# Fitting a nanobody to a RecO surface

An arginine on one of the target's helices meets all three binding loops of the starting nanobody, CDR1, CDR2 and CDR3. It belongs to a DNA replication/recombination mediator RecO N-terminal domain-containing protein from the Parcubacteria group. All structures and outcomes here are a model's predictions, plausible but untested by experiment.

Target sequence: MYQKYHTEALVLGNREMSEADRVIVLFTRDFGLVRARASSIRKEHSKMRYSVQDYSRANVSLVKGKRGWRLAGAAALKSASGDRKCIGVFARIAELTVRLVHGEEKNDYLFAVLAEAHDALMREHVEASATIEIVCVARVLYALGYISTEALETALFTHTAYEREHVLEAETMRDKLLSSINKAIAETHL

Starting nanobody: QVQLQESGGGLVQPGGSLRLSCAASGFDFSFYAMYWVRQAPGEGREWVSVISWLFGITYYADSVKGRFTIARDNVKNTLYLLMDSLKSDDTAVYYCAASEYNSYDIEEYQHWGQGTQVTVSS

Predicted complex (target, then binder):
């Protein structure tokens, strides 16, 4: 008996496994990072493919079987529609997340970090994409335990917002944030 | 098929400069940490430098710090090593390497080039 699960997700990547199969890497609100199989051959999958393009937000339906997760349906909430630089920033954040997250555990903080970064980066006019990248990367590493905030005197890790005042605060501590990121990269072998 | 191809080696006098290049194909270059490793005659491999894929962060072995500069061009899929103030101790075969993860442990590197000879002699 196959149970169907519904969740919001961020599409972190699509990988071809064979001519018949594709794996969609999803960071889901409810199940953490999920690798879901989808058949790539049929025409009805081209419509679903628009809903799960790389770096989109979607509502997804998933079925867990004996061979793992399968994508049963998707409806796009927001496509990757921002400037090419901003899509590139989110692509790097997505790759970092895929490399570091090894389980399927729900992580509300990390989902919000990624979703709000997506919202900020996919706006029509984004001036501070480099700073948003630094903050988001620091928050991802913090959420996964690679950054300790003891030496950082900031509230940036107590929330997930990327508003102007948060970006400006991050600018004042840019060197400290980058130093923490660099240390974590050395420790995680990133 | 993954390929790393080094070039730019040669014979140079002490105090001279060289620029090594490594052309990469067959993998997503922009998502890999890239390395220079050298091997002097009769010795084991020695890690020289790394440039991360995320933020392009660079680290150097103490023996080359301040003299060598690692750089990458993600548009051309090319890694560089700019070598200044060369010494006879820098004589070695220089290898380009790649890994999805930063590491000082050369045994963890996933892709390797064939190497280019650098000879520093008076």
């Amino acid at each position: 008996m196959y149970q169907k699960y519904h969740t919001e997700a961020l599409v972190l990547g699509n990988r071809e496994m064979s001519e018949a199969d594709r794996v969609i890497v999803l960071f889901t609100r409810d199940f953490g990072l999920v690798r879901a199989r989808a058949s790539s051959i049929r025409k009805e999958h081209s419509k679903m493919r628009y809903s799960v393009q790389d770096y989109s937000r979607a509502n997804v339906s998933l079925v867990k079987g004996k061979r793992g997760w399968r994508l049963a349906g998707a409806a796009a909430l927001k496509s990757a529609s921002g400037d090419r630089k901003c899509i590139g920033v989110f692509a790097r954040i997505a790759e970092l997340t895929v490399r570091l997250v090894h389980g399927e555990e729900k992580n509300d903080y990390l989902f919000a970090v990624l979703a709000e970064a997506h919202d900020a980066l996919m706006r029509e006019h984004v001036e501070a994409s480099a700073t948003i990248e630094i903050v988001c990367v620091a928050r991802v590493l913090y959420a996964l335990g690679y950054i300790s905030t003891e030496a950082l005197e900031t509230a940036l890790f107590t929330h997930t917002a990327y508003e102007r005042e948060h970006v400006l605060e991050a600018e004042t501590m840019r060197d400290k944030l980058l130093s923490s990121i660099n240390k974590a990269i050395a420790e995680t072998h990133l | 098929q993954v390929q790393l191809q080094e070039s730019g080696g040669g014979l140079v006098q002490p105090g001279g400069s060289l620029r090594l290049s490594c052309a990469a194909s067959g993998f997503d270059f922009s998502f890999y940490a890239m390395y220079w490793v050298r091997q002097a005659p009769g010795e084991g491999r020695e890690w020289v430098s790394v440039i991360s894929w995320l933020f392009g962060i660079t680290y150097y072995a103490d023996s080359v710090k301040g003299r060598f500069t690692i750089a990458r061009d993600n548009v051309k899929n090319t890694l560089y090593l700019l070598m200044d103030s060369l010494k006879s101790d820098d004589t070695a075969v220089y290898y380009c390497a790649a890994s999805e993860y930063n590491s000082y442990d050369i045994e963890e590197y996933q892709h390797w080039g064939q190497g280019t000879q650098v000879t520093v002699s008076s």

Numbering is sequential along each chain and follows no antibody scheme. The arginine is R99, which shares a helical face with target R92, E95 and L96. Binder F31 and W53 lie against this face, binder L54 and F55 cover a largely hydrophobic patch, and CDR3 reaches the target's last residues, H189 and L190. The baseline is the best design so far, and each variant is built from it.

## The target's tail and helical face

Problem: What does Y101N, a small amide in place of a CDR3 ring, do?

Solution: Predicted affinity is about the same, and the baseline stays. The tyrosine rests against target R99 and H189, whereas asparagine only grazes H189 and L190. The ring's packing therefore seems to add little.

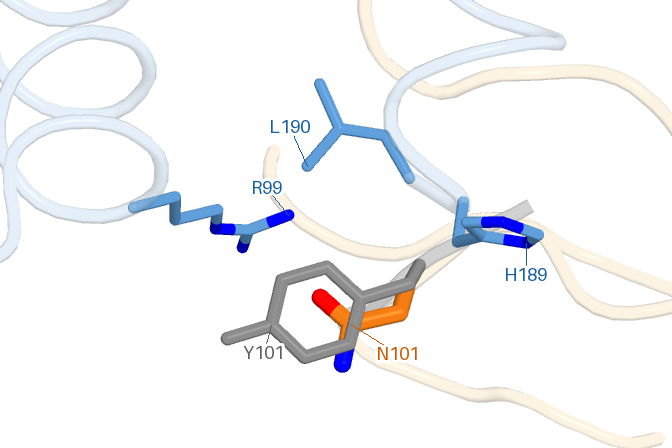
Y101N beside target R99, H189 and L190, with the old side chain gray, the new one orange and target residues blue. Here and below, any dashes link polar atoms that lie close in one sampled model; the discussion ignores those that don't recur across predictions.

Problem: How does Y101K fare together with A33N in CDR1?

Solution: The pair is predicted to improve binding and becomes the baseline. Alanine has no steady target contact, while asparagine brushes target L190. Lysine trades the tyrosine's packing for a light touch on target H189. Such faint contacts do not explain the gain, and neither mutation can be credited alone.

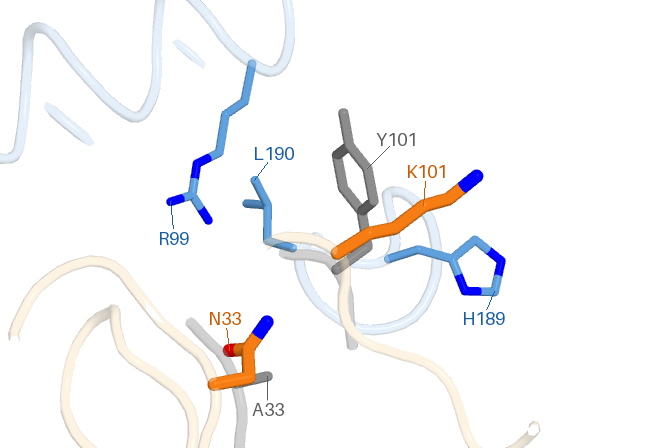
Y101K and A33N with target R99, H189 and L190.

Problem: What if F31V removes a ring from CDR1 while L54F adds one to CDR2?

Solution: This variant ranks far worse. In the baseline, binder F31 lies against target R92 and E95, and binder L54 against target L96, V137 and I185. The model cannot place the variant reliably, so lost packing and crowding are both only possibilities.

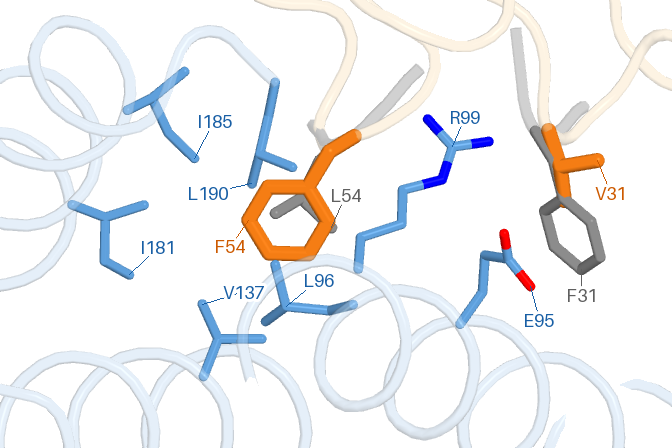
L54F and F31V among target residues including E95, L96, R99, V137 and I185.

Problem: What follows when E100Y exchanges a CDR3 acid for an aromatic residue?

Solution: The mutation is predicted to stabilize the complex and is carried forward. The glutamate sits near target E95, pairing like charges. Tyrosine instead hydrogen-bonds to E95 and packs against E95 and R99, keeping the backbone hydrogen bond to R99. Turning a repulsion into a favorable contact probably accounts for the gain.

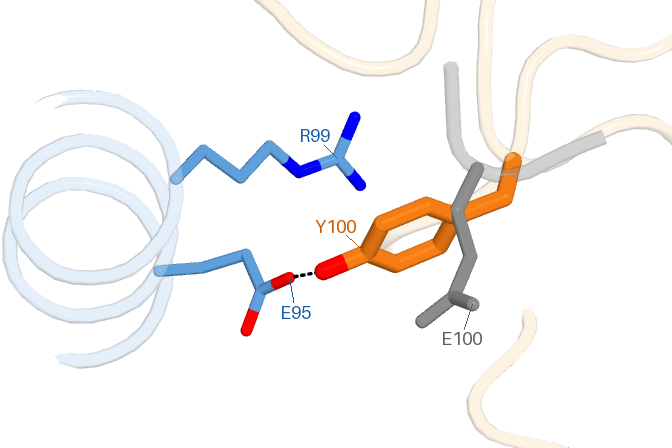
E100Y next to target E95 and R99.

Problem: How does the larger ring of F31W fare in CDR1?

Solution: Predicted affinity is much lower. Phenylalanine sits against target A91, R92 and E95, with its backbone hydrogen-bonded to R99. With tryptophan, no dependable binding arrangement emerges. The indole may be too bulky for this spot.

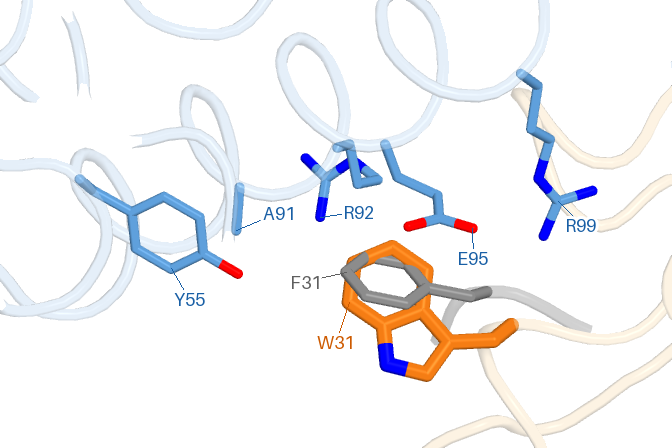
F31W with target Y55, A91, R92, E95 and R99.

## CDR2 and the helices beneath it

Problem: What is the effect of moving a side-chain branch with I57L?

Solution: The ranking is essentially unchanged, so isoleucine stays. It contacts target N182 and I185, while leucine contacts only N182. The I185 contact appears to matter little from this position.

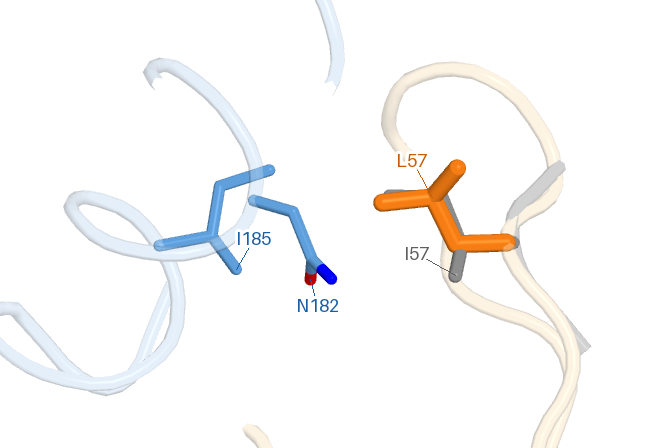
I57L alongside target N182 and I185.

Problem: What happens when F55Y adds a hydroxyl and I57P constrains the backbone?

Solution: Together they are predicted to impair binding severely, and the nanobody sits differently. Binder residue 55 leaves target E133, I134, V137 and I181 for I185 and A186. Binder residue 57 leaves target N182 and I185 and merely skims R99. The hydroxyl may resist burial, or proline may distort the loop, but this variant cannot separate the two.

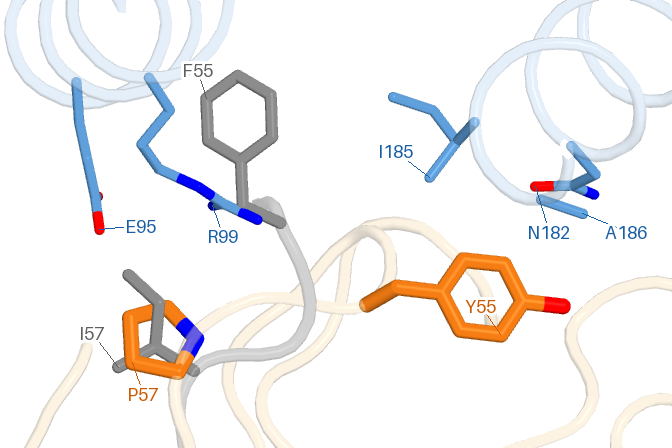
F55Y and I57P near target E95, R99, N182, I185 and A186, with the old binder overlaid on the new pose.

Problem: How does the site respond to the polar ring of L54H?

Solution: By the model, this variant is far less likely to bind. Leucine bridges target L96, V137 and I185, and histidine retains only V137. These aliphatic side chains offer no hydrogen-bond partners for an imidazole, which probably also matches their shape poorly.

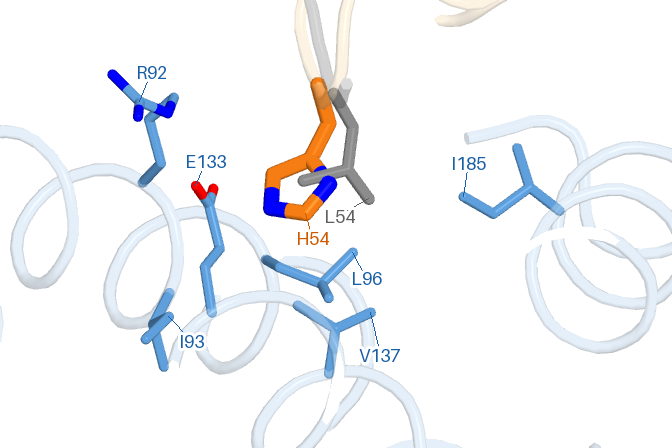
L54H amid target R92, I93, L96, E133, V137 and I185.

Problem: What does a negative charge do when introduced by W53E?

Solution: It is predicted to destabilize the complex greatly. Tryptophan spreads across target R92, E95, L96 and R99, whereas the variant has no trustworthy placement. Nearby arginines might seem to invite an acid, but their long side chains also make good packing surfaces for a ring. Glutamate likely forfeits that packing and may repel target E95.

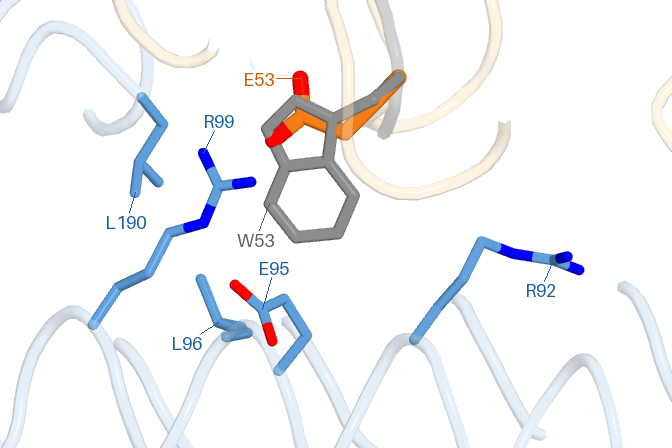
W53E overlaid on the earlier design's pose, with target R92, E95, L96, R99 and L190.

Problem: What about smaller, uncharged polar residues, W53S with F55N?

Solution: The pair ranks far worse. It removes the tryptophan from the target's R99 face and the phenylalanine from the patch around target I134, V137 and I181, and the model finds no convincing way to seat it. Lost nonpolar surface is a likely cause, though each mutation's share is unknown.

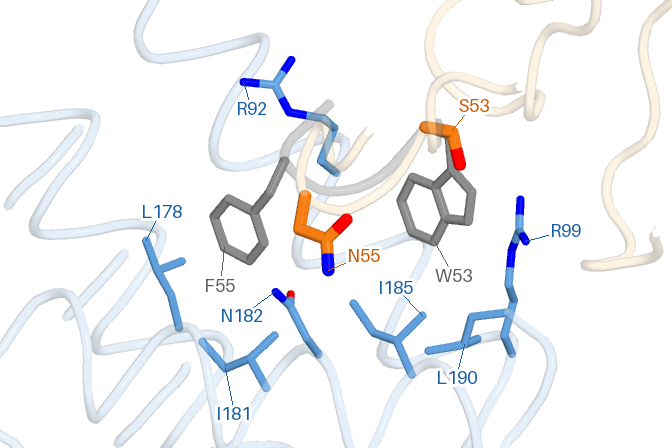
F55N and W53S overlaid on the earlier design's pose, with target residues including R92, R99, I181 and I185.

## From the tail to the hydrophobic patch

Problem: What comes of removing a CDR3 side chain with K101G?

Solution: Predicted affinity is lower. Lysine only brushes target H189 and L190, and glycine brushes L190. Elsewhere, however, binder N102 loses its backbone hydrogen bond with target L190, and binder L54 loses target V137. Since asparagine is tolerated here in the starting design, glycine's flexibility may be the trouble, loosening the loop.

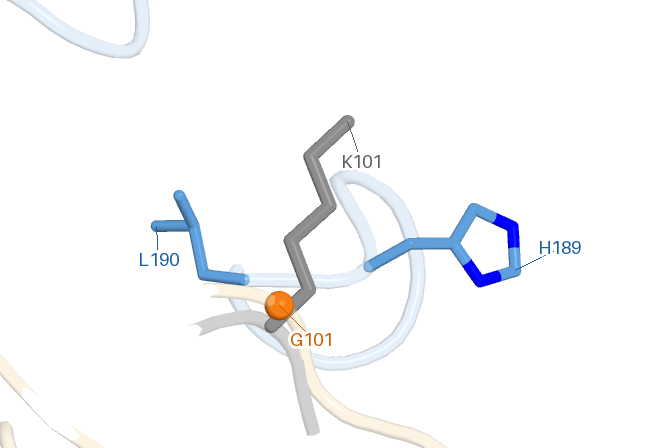
K101G beside target H189 and L190.

Problem: How does CDR1 fare with an aliphatic side chain, F31L?

Solution: The variant ranks worse. Leucine keeps the backbone hydrogen bond to target R99 and the packing against E95, but gives up A91 and R92. Binder F55 gains target L178, while binder N102 loses its backbone bond with target L190. Either the local or the distant loss could be responsible.

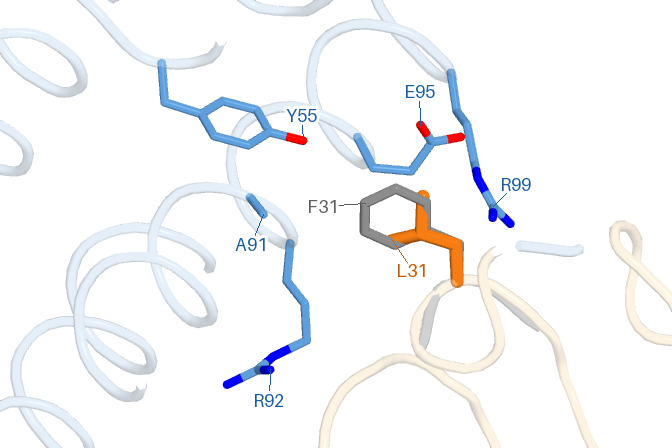
F31L with target Y55, A91, R92, E95 and R99.

Problem: What does the shorter, hydroxyl-bearing side chain of L54T do in CDR2?

Solution: It is predicted to impair binding. Threonine holds on to target I185 but loses L96 and V137, and a new contact between binder F55 and target L178 evidently does not compensate. As with histidine, a more polar residue covers less of this nonpolar surface.

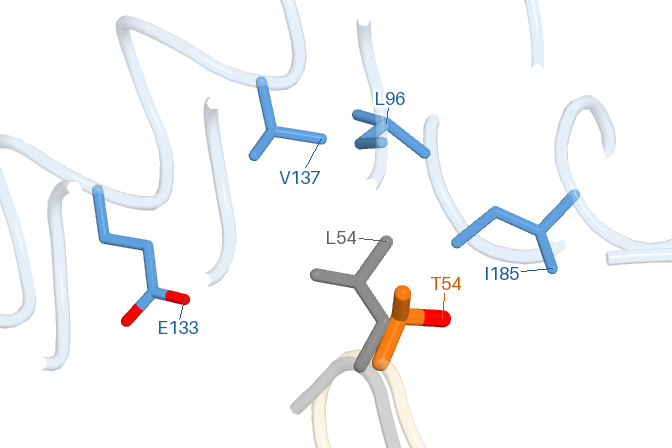
L54T near target L96, E133, V137 and I185.

Problem: And next door, what happens when F55L replaces a ring with a branched chain?

Solution: Predicted affinity is much higher, making this the new baseline. Leucine meets the same target residues as phenylalanine: E133, I134, V137 and I181. The new contacts arise elsewhere, as binder W53 reaches target L190 and binder Y59 hydrogen-bonds to target N182. A smaller residue that is still hydrophobic may let the whole loop settle more closely.

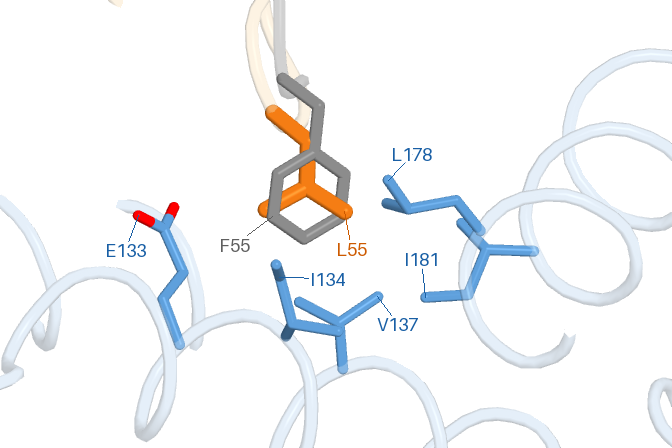
F55L with target E133, I134, V137, L178 and I181.

## Around target R92, E95 and R99

Problem: With binder L55 now in place, how does F31L fare?

Solution: It is again predicted to destabilize the complex. This time leucine keeps target R92 and E95, along with the backbone bond to R99, but still misses A91. Losing A91 in both backgrounds suggests that the ring's reach is useful.

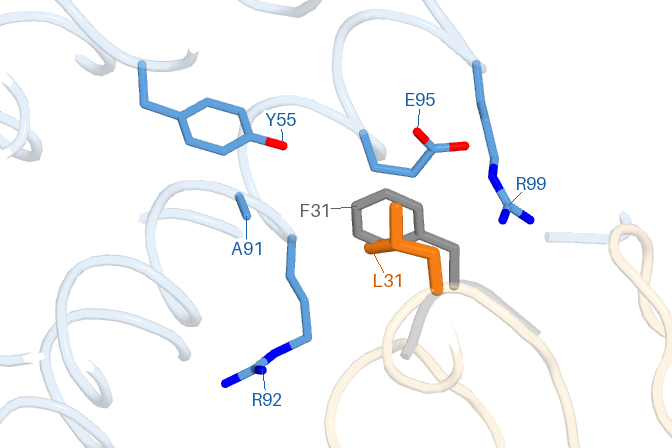
F31L beside target Y55, A91, R92, E95 and R99.

Problem: What results from combining W53P in CDR2 with Y100F in CDR3?

Solution: The model makes binding far less likely. The mutations remove the indole that spans target R92, E95, L96, R99 and L190, as well as the hydroxyl that bonds to target E95. The variant's position is too uncertain to read new contacts. W53E makes the missing tryptophan a suspect, but the effect of Y100F alone remains unknown.

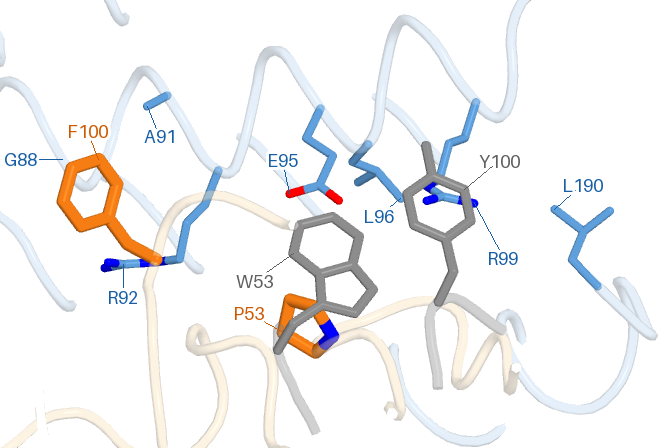
W53P and Y100F with target residues including R92, E95, L96, R99 and L190.

Problem: What does adding a hydroxyl in CDR1, F31Y, do?

Solution: Predicted affinity drops. Tyrosine preserves the packing against target R92 and E95 and the backbone bond to R99, yet loses A91, as leucine does. The hydroxyl may push the ring away from that small nonpolar residue.

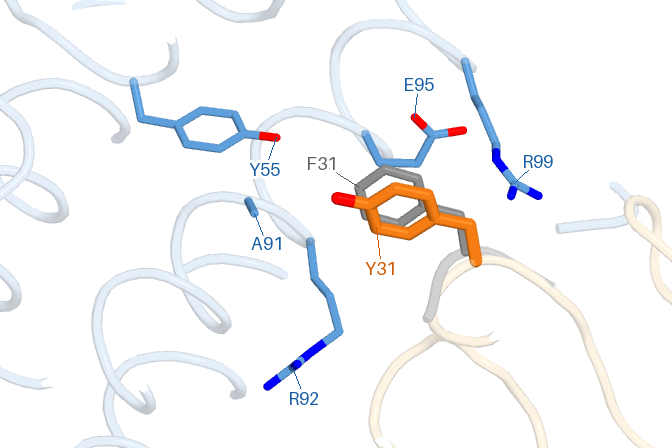
F31Y near target Y55, A91, R92, E95 and R99.

Problem: How does a different aromatic residue, W53Y, perform together with K101M?

Solution: The combination ranks far worse. Tyrosine still lies against target R92, E95 and R99 and hydrogen-bonds to the L96 backbone, but the packing against L96 and L190 is gone. Methionine makes only glancing contact with target R99 and H189, much as lysine does with H189 and L190. The smaller ring is a plausible cause, though it is not tested alone.

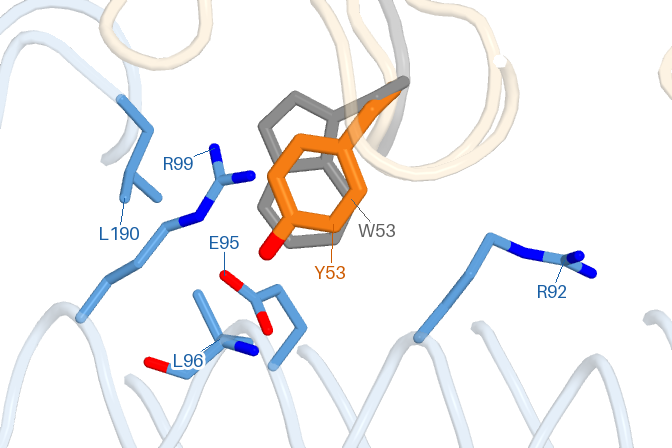
W53Y with target R92, E95, L96, R99 and L190.

## The whole interface

The best design carries A33N, F55L, E100Y and Y101K. It ranks far better than the starting nanobody, and its interface is predicted with confidence.

Final nanobody: QVQLQESGGGLVQPGGSLRLSCAASGFDFSFYNMYWVRQAPGEGREWVSVISWLLGITYYADSVKGRFTIARDNVKNTLYLLMDSLKSDDTAVYYCAASYKNSYDIEEYQHWGQGTQVTVSS

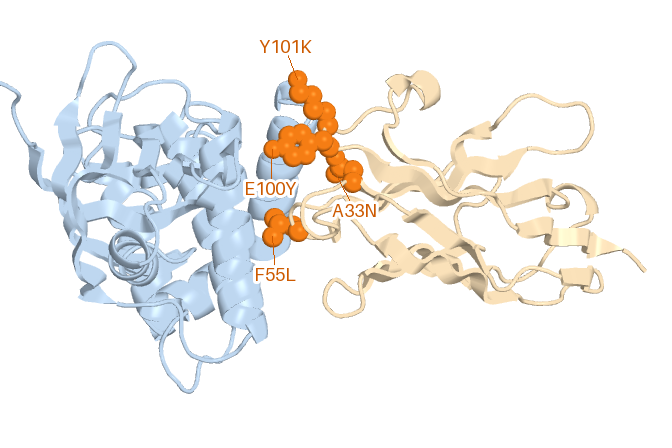
The final complex, with the target pale blue, the binder pale orange and side chains that differ from the start as orange spheres.

On the target's charged helical face, the predictions favor specific aromatic residues. Binder W53 provides a broad surface, F31 fits better than leucine, tyrosine or tryptophan, and Y100 offers target E95 a hydrogen bond. On the hydrophobic patch they favor medium-sized aliphatic side chains, with leucine at binder positions 54 and 55.

Polar contacts complete the modelled interface. Binder N102 pairs its backbone with target H189 and L190, binder N33 bonds to the target L190 backbone, and binder Y59 bonds to target N182. Binder positions 57 and 101 allow some variation.

In the binder, the predictions argue against an acid at 53 or 100, polar residues at 54, and glycine at 101. Every variant lacking W53 ranks far worse, as do those with a polar group at 55 or proline at 57, although most of that evidence comes from paired mutations.